The target is the anti-sigma factor antagonist from Mycobacteriaceae.

Target sequence: MKTTVTVDPTTRSATVHLAGDLDFTTSEPFLTTVRRVLDDHPNLQKLRLDCTELSFCDSAGLSALLLVHRRTSAAGIDLRLDHRPPQLDRVLDVTGVLEHLTAPSGSDDAQDETVG

Starting minibinder sequence: SPLKFTPEEMARHSGISLDEARELYEALERVARRAEGKSPDEAERIIEEAKREAKEKFPGQFAAFAHFAHLIFISIELGDRGFLAYRILLANN

Computed backbone of the complex, before any changes:
């Protein structure tokens, strides 16, 4: 898998362009790339994952996306997944996971913290 | 059981025998219990360690083990909605 990063300081946004498979072998390099983007741009408001060239995403890939969401949420950064492949989009949409992954900052990982 | 999938579902998805699925299920149940209550970072480390051990212990079923181990992580992060998403994704892969 190849990743490229573009940053727009005017909007305080970064885009990570995903090309290829997000799977067991590519998840750690992907997470490393995202961490570096966040470290290098501490004033970022938005992180976009451009999935236009994403060919495949398995359970490891979904786990990596959830970790990215936790990292961006902790930093107060809005996460967006753009141009999702139809199969991924369908699964994320019907389960409500897409809403979870792209919720505005302040959505914590403490679901049901008051109800139990 | 802390797992939201059954050995029968594992066998069907992965094309392994029910006996093989039961062995993986027992190992995955132990992983889930160890990861319970941990931060996502700690849960990830527990799951990656379990995958390394499974590659040696279950070499013919490692892909199956890894997929269901990641389902455990997804469940920790998202609860029941994470399992549903993962089940649908497995059905299409």
């Amino acid at each position: 898998m190849k990743t490229t990063v573009t940053v727009d300081p005017t909007t305080r946004s970064a885009t990570v362009h995903l090309a290829g498979d997000l799977d067991f072998t590519t998840s750690e390099p992907f997470l490393t790339t995202v961490r570096r983007v966040l470290d290098d741009h501490p004033n970022l408001q938005k992180l976009r994952l451009d999935c236009t060239e994403l060919s495949f995403c398995d359970s490891a890939g979904l786990s990596a996306l959830l970790l990215v969401h936790r990292r961006t949420s902790a930093a107060g950064i809005d996460l967006r997944l753009d141009h999702r492949p139809p199969q991924l989009d369908r699964v994320l949409d019907v389960t409500g996971v897409l809403e979870h992954l792209t919720a505005p900052s302040g959505s914590d990982d403490a679901q049901d913290e008051t109800v139990g | 059981s802390p797992l939201k999938f059954t050995p029968e579902e594992m066998a069907r998805h992965s094309g392994i025998s029910l006996d093989e699925a039961r062995e993986l299920y027992e190992a995955l149940e132990r992983v889930a219990r160890r990861a319970e209550g941990k931060s996502p970072d700690e849960a990830e480390r527990i799951i990656e360690e379990a995958k390394r051990e499974a590659k040696e212990k279950f070499p013919g079923q490692f892909a199956a083990f890894a997929h269901f181990a990641h389902l455990i992580f997804i469940s920790i992060e998202l609860g029941d909605r994470g399992f549903l998403a993962y089940r649908i994704l497995l059905a299409n892969n």

All structures and binding effects described here are computed, and only experiments could confirm them.

## Step 1: Positions 67, 70, 81 and 84

Four binder mutations come together: histidine 67 to asparagine, histidine 70 to aspartate, arginine 81 to histidine and leucine 84 to alanine. The prediction is reduced binding.

In the starting binder's helix 4, His67 hydrogen-bonds to target Ser59, and His70 rests against target Ser59, Ala60 and Ser63. In helix 5, Arg81 hydrogen-bonds to the backbone of target Thr95, which Leu84 only grazes. The variant cannot be placed reliably on the target, and no single mutation can be blamed. The starting design remains the current lead.

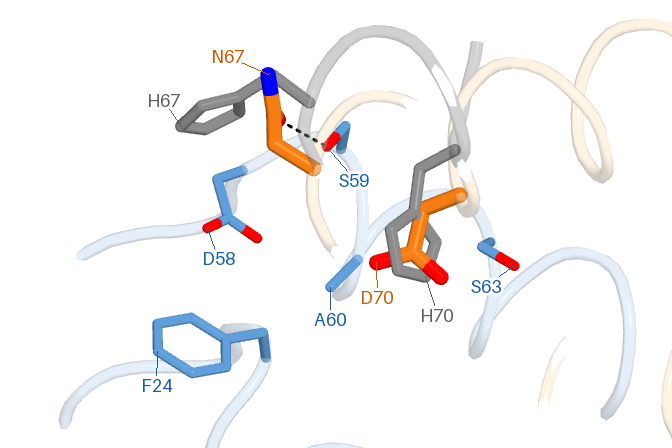
Histidine 70 to aspartate and histidine 67 to asparagine, with old side chains gray, new ones orange, and target residues including Ser59, Ala60 and Ser63 blue. Only one of the repeated predictions is pictured each time, with dashes for its possible hydrogen bonds; the description keeps to bonds found in a majority of the models.

## Step 2: Position 70

Mutating histidine 70 to lysine weakens predicted affinity. The modelled complex becomes uncertain, so the new contacts are unknown. A flexible, charged chain is plausibly a poor substitute for a compact ring against the small target residues Ser59, Ala60 and Ser63. The binder keeps His70.

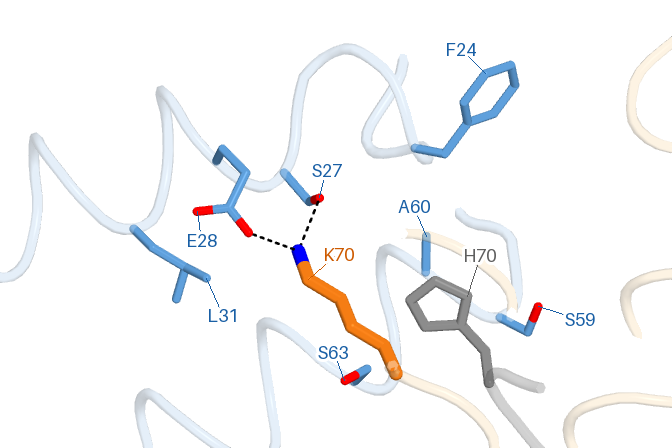
Histidine 70 to lysine, with target residues including Ser59, Ala60 and Ser63.

## Step 3: Position 40

Proline 40 to glutamate, in helix 3, appears to have little effect on modelled binding. Both residues lie against target Arg70. Glutamate adds a backbone hydrogen bond to it, and binder Glu44 gains a salt bridge to the same arginine. Such polar contacts may barely repay the cost of displacing water. The mutation is set aside.

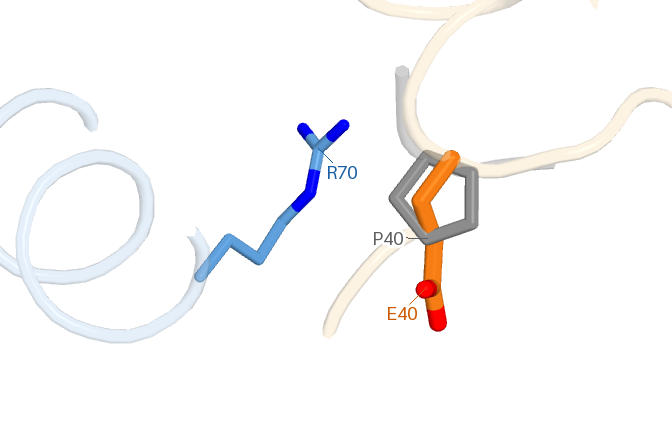
Proline 40 to glutamate beside target Arg70, with the old binder laid onto the new pose.

## Step 4: Positions 67, 73, 74 and 92

This step combines histidine 67 to proline, phenylalanine 73 to histidine, isoleucine 74 to glutamine and asparagine 92 to histidine. Computation places the variant below the current lead.

Beforehand, binder Phe73 contacts target Ser63 and Leu67, Ile74 meets target Leu62 and Leu66, and Asn92 skims target Gln87 and Val91. Afterward, no dependable binding arrangement emerges. Polar replacements probably suit the leucines poorly, while proline removes the histidine that bonds to target Ser59 and may distort helix 4. These effects cannot be separated, and all four mutations are dropped.

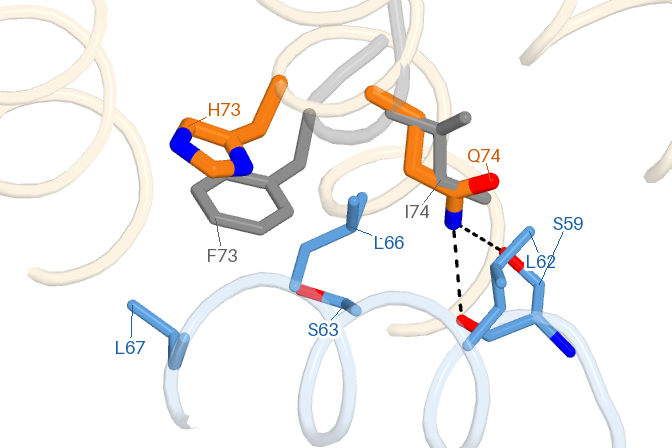
Isoleucine 74 to glutamine and phenylalanine 73 to histidine, with target residues including Leu62, Leu66 and Leu67.

## Step 5: Position 67

For histidine 67 to phenylalanine, the prediction is enhanced binding. Histidine offers target Ser59 a hydrogen bond, whereas phenylalanine packs against that serine and also makes a backbone hydrogen bond with it. The larger, nonpolar ring seems to add close contact without sacrificing a polar link. This variant becomes the current lead.

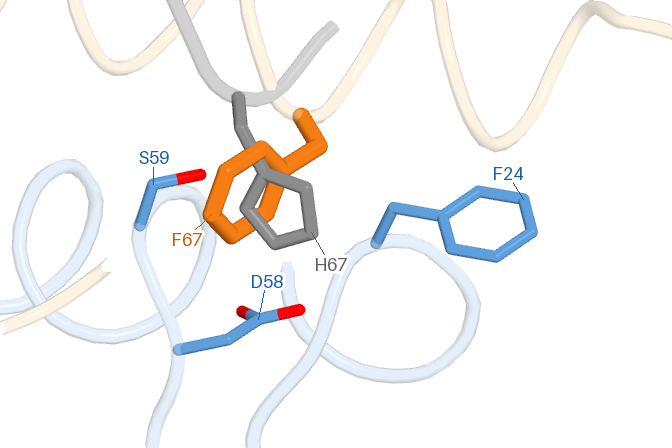
Histidine 67 to phenylalanine, with target Phe24, Asp58 and Ser59.

## Step 6: Positions 41, 70, 77 and 78

Together, aspartate 41 to tryptophan, histidine 70 to isoleucine, glutamate 77 to threonine and leucine 78 to histidine greatly weaken predicted affinity.

In the current lead, Asp41 has no lasting target contact, but His70 now hydrogen-bonds to target Ser63 in addition to its packing. Binder Glu77 forms a salt bridge with target Arg70, and both it and Leu78 touch target Leu66. The variant's placement is too uncertain to read contacts from. Still, an isoleucine side chain cannot hydrogen-bond and threonine carries no charge, so several losses probably add up. The set is rejected.

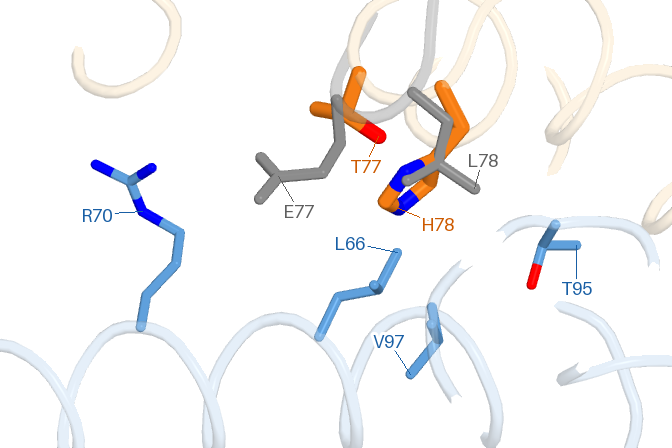
Leucine 78 to histidine and glutamate 77 to threonine, laid onto the earlier design's pose, with target Leu66, Arg70, Thr95 and Val97.

## Step 7: Position 86

Tyrosine 86 to methionine, in helix 5, appears to improve modelled binding. Neither residue holds a stable contact with the target. Elsewhere, binder Ile88 gains packing against target Val91, while Arg81 loses a salt bridge to target Glu99. Methionine may let the helix settle differently, but the contacts do not clearly explain the gain. Met86 joins the current lead.

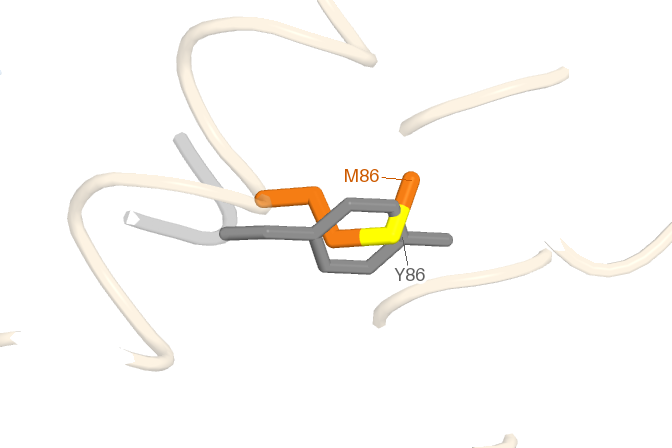
Tyrosine 86 to methionine, with no target residue close enough to draw.

## Step 8: Positions 73, 83, 84 and 88

The mutations are phenylalanine 73 to tyrosine, phenylalanine 83 to glutamate, leucine 84 to alanine and isoleucine 88 to leucine. The calculation puts this combination above the current lead.

Binder Tyr73 stays against target Ser63 and trades contact with target Leu67 for a hydrogen bond to target Arg70, presumably through its hydroxyl. Ala84 packs against target Val94, where leucine merely brushed target Thr95. Leu88 retains contact with target Val91 and Val94 and also reaches target Arg90. Position 83 has no steady partner either way. Meanwhile, binder Glu44 and Ile74 lose contact with target Leu67 and Leu66, respectively.

The new hydrogen bond or a closer fit of helix 5 against the valines could be responsible, but no mutation is tested alone. All four are carried forward.

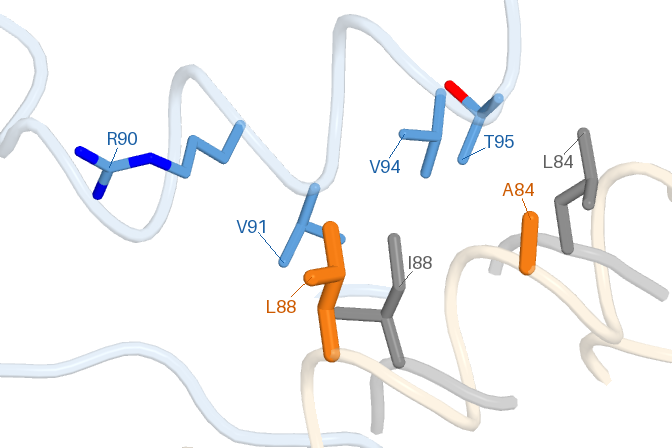
Isoleucine 88 to leucine and leucine 84 to alanine, with target Arg90, Val91, Val94 and Thr95.

## Step 9: Position 4

For lysine 4 to glutamate, the prediction is essentially unchanged binding. This loop position makes no persistent target contact with either side chain, which probably explains why reversing its charge matters so little. The current lead keeps Lys4.

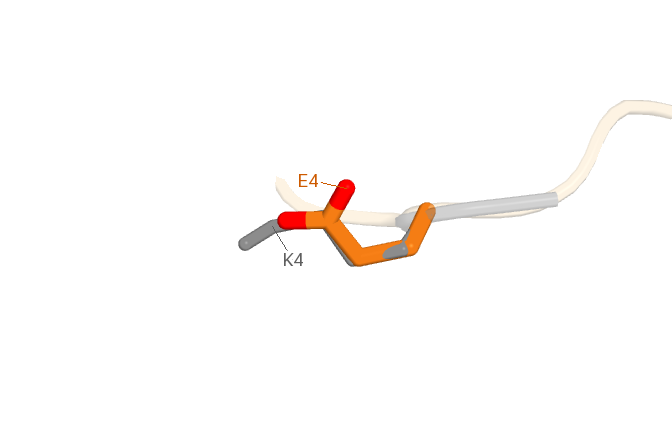
Lysine 4 to glutamate, with no target residue near enough to show.

## Step 10: Position 70

Mutating histidine 70 to aspartate on its own sharply weakens predicted affinity. Aspartate still sits against target Ser59, Ala60 and Ser63, but the hydrogen bond to Ser63 disappears. New packing by binder Glu44, Glu77 and Leu78, against target Leu67, Arg70 and Val97 respectively, does not compensate.

Since lysine also fares poorly here, the likely lesson is that this patch prefers a largely neutral, hydrogen-bonding ring to a charge of either sign. His70 stays.

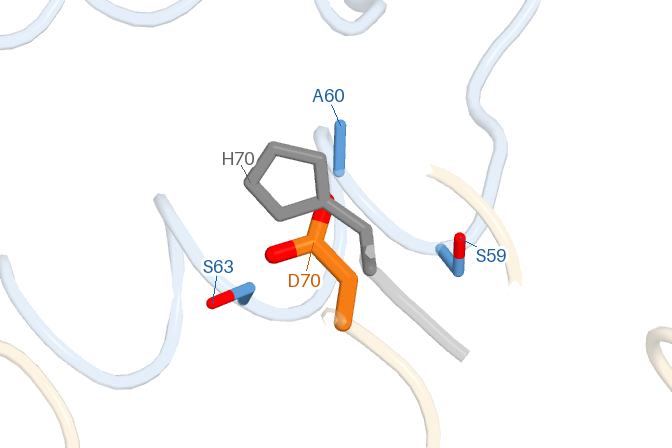
Histidine 70 to aspartate, with target Ser59, Ala60 and Ser63.

## Step 11: Position 66

Alanine 66 to serine, in helix 4, appears to make no real difference to computed binding. Both small side chains touch target Phe24, so the added hydroxyl seems tolerated. Binder Leu78 gains contact with target Val97, while Leu89 loses contact with target Val91. The current lead retains Ala66.

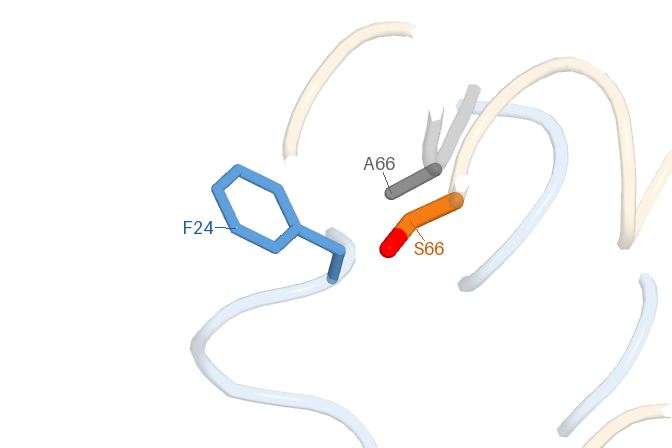
Alanine 66 to serine beside target Phe24.

## Step 12: Positions 18, 32, 61 and 67

This variant carries leucine 18 to proline, alanine 32 to valine, glutamine 61 to arginine and phenylalanine 67 to histidine. Its predicted binding falls below that of the current lead.

Of these positions, only 67 steadily engages the target. Histidine hydrogen-bonds to target Ser59 but lacks phenylalanine's packing against target Asp58 and Ser59. Binder His70 also loses its bond to target Ser63, and Leu78 leaves target Leu66 and Thr95, although helix 3 gains contacts. The reversion is a reasonable suspect given step 5, but proline in helix 2 could also disturb the fold. None is kept.

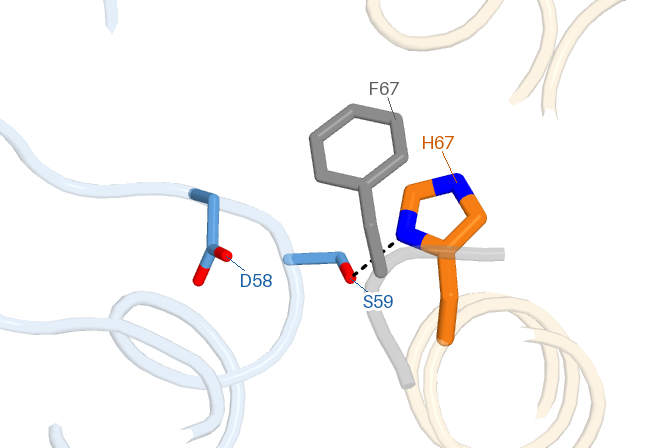
Phenylalanine 67 to histidine, with target Asp58 and Ser59.

## Step 13: Positions 36, 40, 70 and 81

Next come glutamate 36 to lysine, proline 40 to leucine, histidine 70 to aspartate and arginine 81 to histidine. The prediction is greatly reduced binding.

Loop position 36 has no stable target partner, and positions 40 and 81 preserve their contacts with target Arg70 and Thr95, respectively. Binder Asp70 again lacks the hydrogen bond to target Ser63, and its helix neighbors Ala63, Phe67 and Tyr73 each lose some packing. Step 10 suggests that aspartate alone could account for a loss this large, though the others may contribute. The current lead stands.

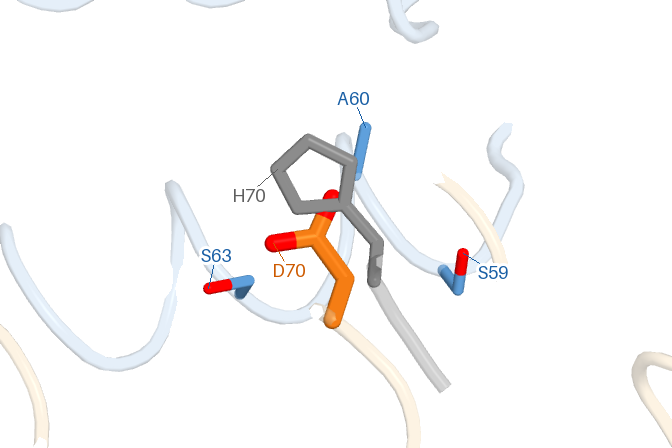
Histidine 70 to aspartate in the combined variant, beside target Ser59, Ala60 and Ser63.

## Step 14: Position 19

Mutating aspartate 19 to glutamate leaves predicted affinity about where it is. The change preserves the charge and slightly lengthens a helix 2 side chain that has no regular contact with the target before or after. It is not adopted.

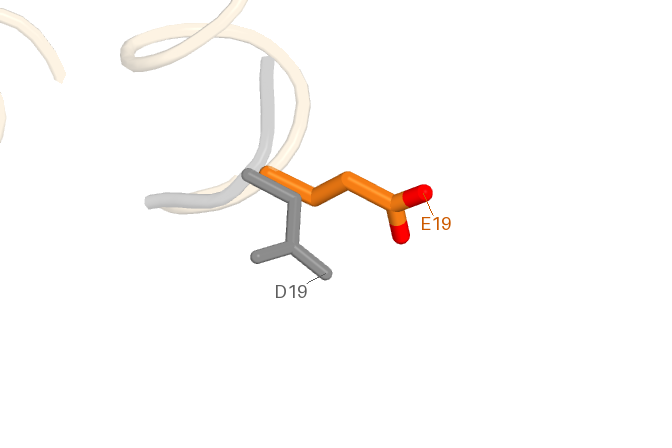
Aspartate 19 to glutamate, with no target residue within drawing range.

## Step 15: Position 67

Phenylalanine 67 to serine appears to impair modelled binding. Serine keeps the backbone hydrogen bond to target Ser59 and adds further hydrogen bonding to it, but gives up the ring's packing against target Asp58 and Ser59. Binder Tyr73 and Leu89 also lose contact with target Ser63 and Asp58, respectively, while Glu44 gains contacts with target Leu67 and Arg70. As with histidine, polar bonding here seems worth less than nonpolar bulk. Phe67 remains.

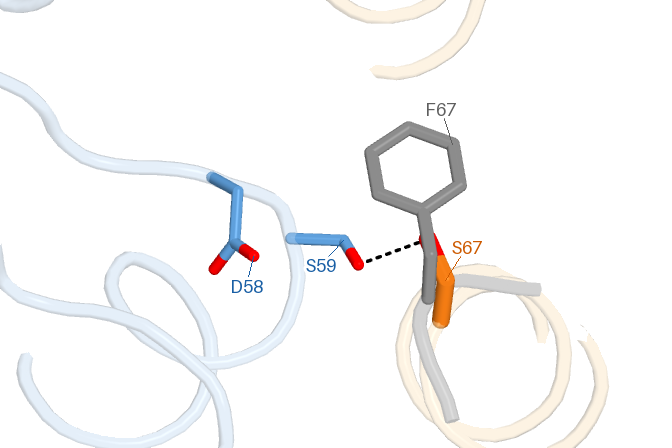
Phenylalanine 67 to serine, with target Asp58 and Ser59.

## Step 16: Position 26

For glutamate 26 to arginine, computation places the variant roughly level with the current lead. Neither side chain at this helix 2 position consistently reaches the target, so the charge reversal probably goes unfelt at the interface. The binder keeps Glu26.

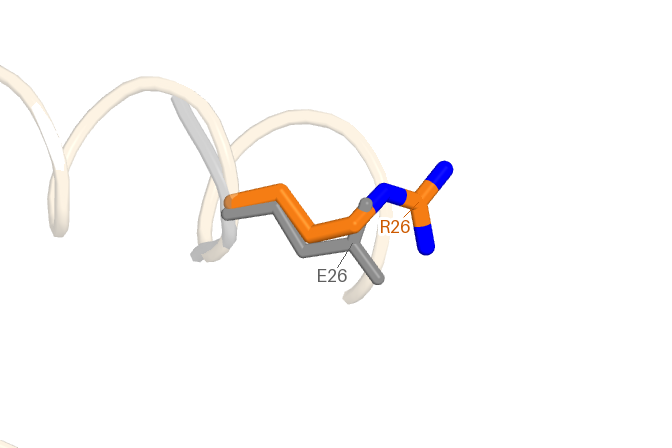
Glutamate 26 to arginine, with no target residue close enough to appear.

## Step 17: Positions 77, 81, 89 and 92

This step joins glutamate 77 to phenylalanine, arginine 81 to threonine, leucine 89 to histidine and asparagine 92 to histidine. The prediction is much weaker binding.

Binder Phe77 lies against target Leu66 and Arg70 but cannot reproduce glutamate's salt bridge, and Tyr73 loses its hydrogen bond to the same arginine. His89 keeps none of leucine's contacts with target Asp58, Ser59 and Val91. Thr81 scarcely reaches target Thr95, against which arginine packed, and position 92 loses a faint contact with target Gln87. Binder Leu78 shifts from target Leu66 and Thr95 to Val97 and His100. Lost charge pairing and lost nonpolar packing probably both matter, in unknown proportions. The variant is discarded.

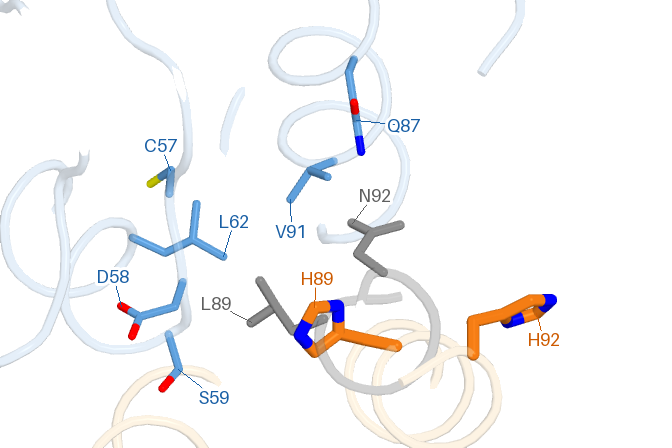
Leucine 89 to histidine and asparagine 92 to histidine, with target residues including Asp58, Ser59, Gln87 and Val91.

## What the predictions favor

The best design is the one from step 8, predicted to bind far better than the start, with a confidently modelled interface. It differs from the start by Phe67, Tyr73, Glu83, Ala84, Met86 and Leu88.

Final sequence: SPLKFTPEEMARHSGISLDEARELYEALERVARRAEGKSPDEAERIIEEAKREAKEKFPGQFAAFAFFAHLIYISIELGDRGEAAMRLLLANN

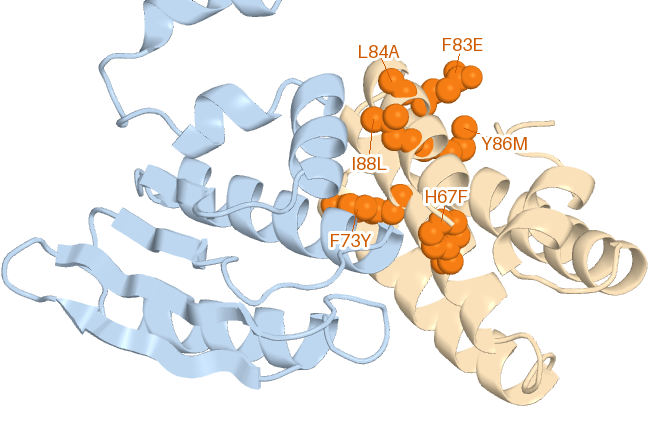
The final complex, with the target pale blue, the binder pale orange and side chains that differ from the start as orange spheres.

Binder helices 4 and 5 carry most of the interface. The clearest preferences face the target's Asp58 to Ser63 stretch: a nonpolar aromatic ring at binder position 67, and histidine at 70 to pack and hydrogen-bond. Methionine is also favored at 86, apparently indirectly, and either alanine or serine suits position 66 beside target Phe24.

Other preferences rest on combined mutations and are less certain. The predictions favor Glu77 and Tyr73 as polar partners for target Arg70, and aliphatic side chains at 74 and 78 against target Leu62 and Leu66. They also favor a small residue at 84 and leucines at 88 and 89, which together cover target Val91 and Val94.

The single mutations at outlying positions 4, 19 and 26 offer little. The predictions argue against a charge at 70, serine or histidine at 67, and combinations that remove the Glu77 salt bridge or put polar residues at 74, 78 or 89.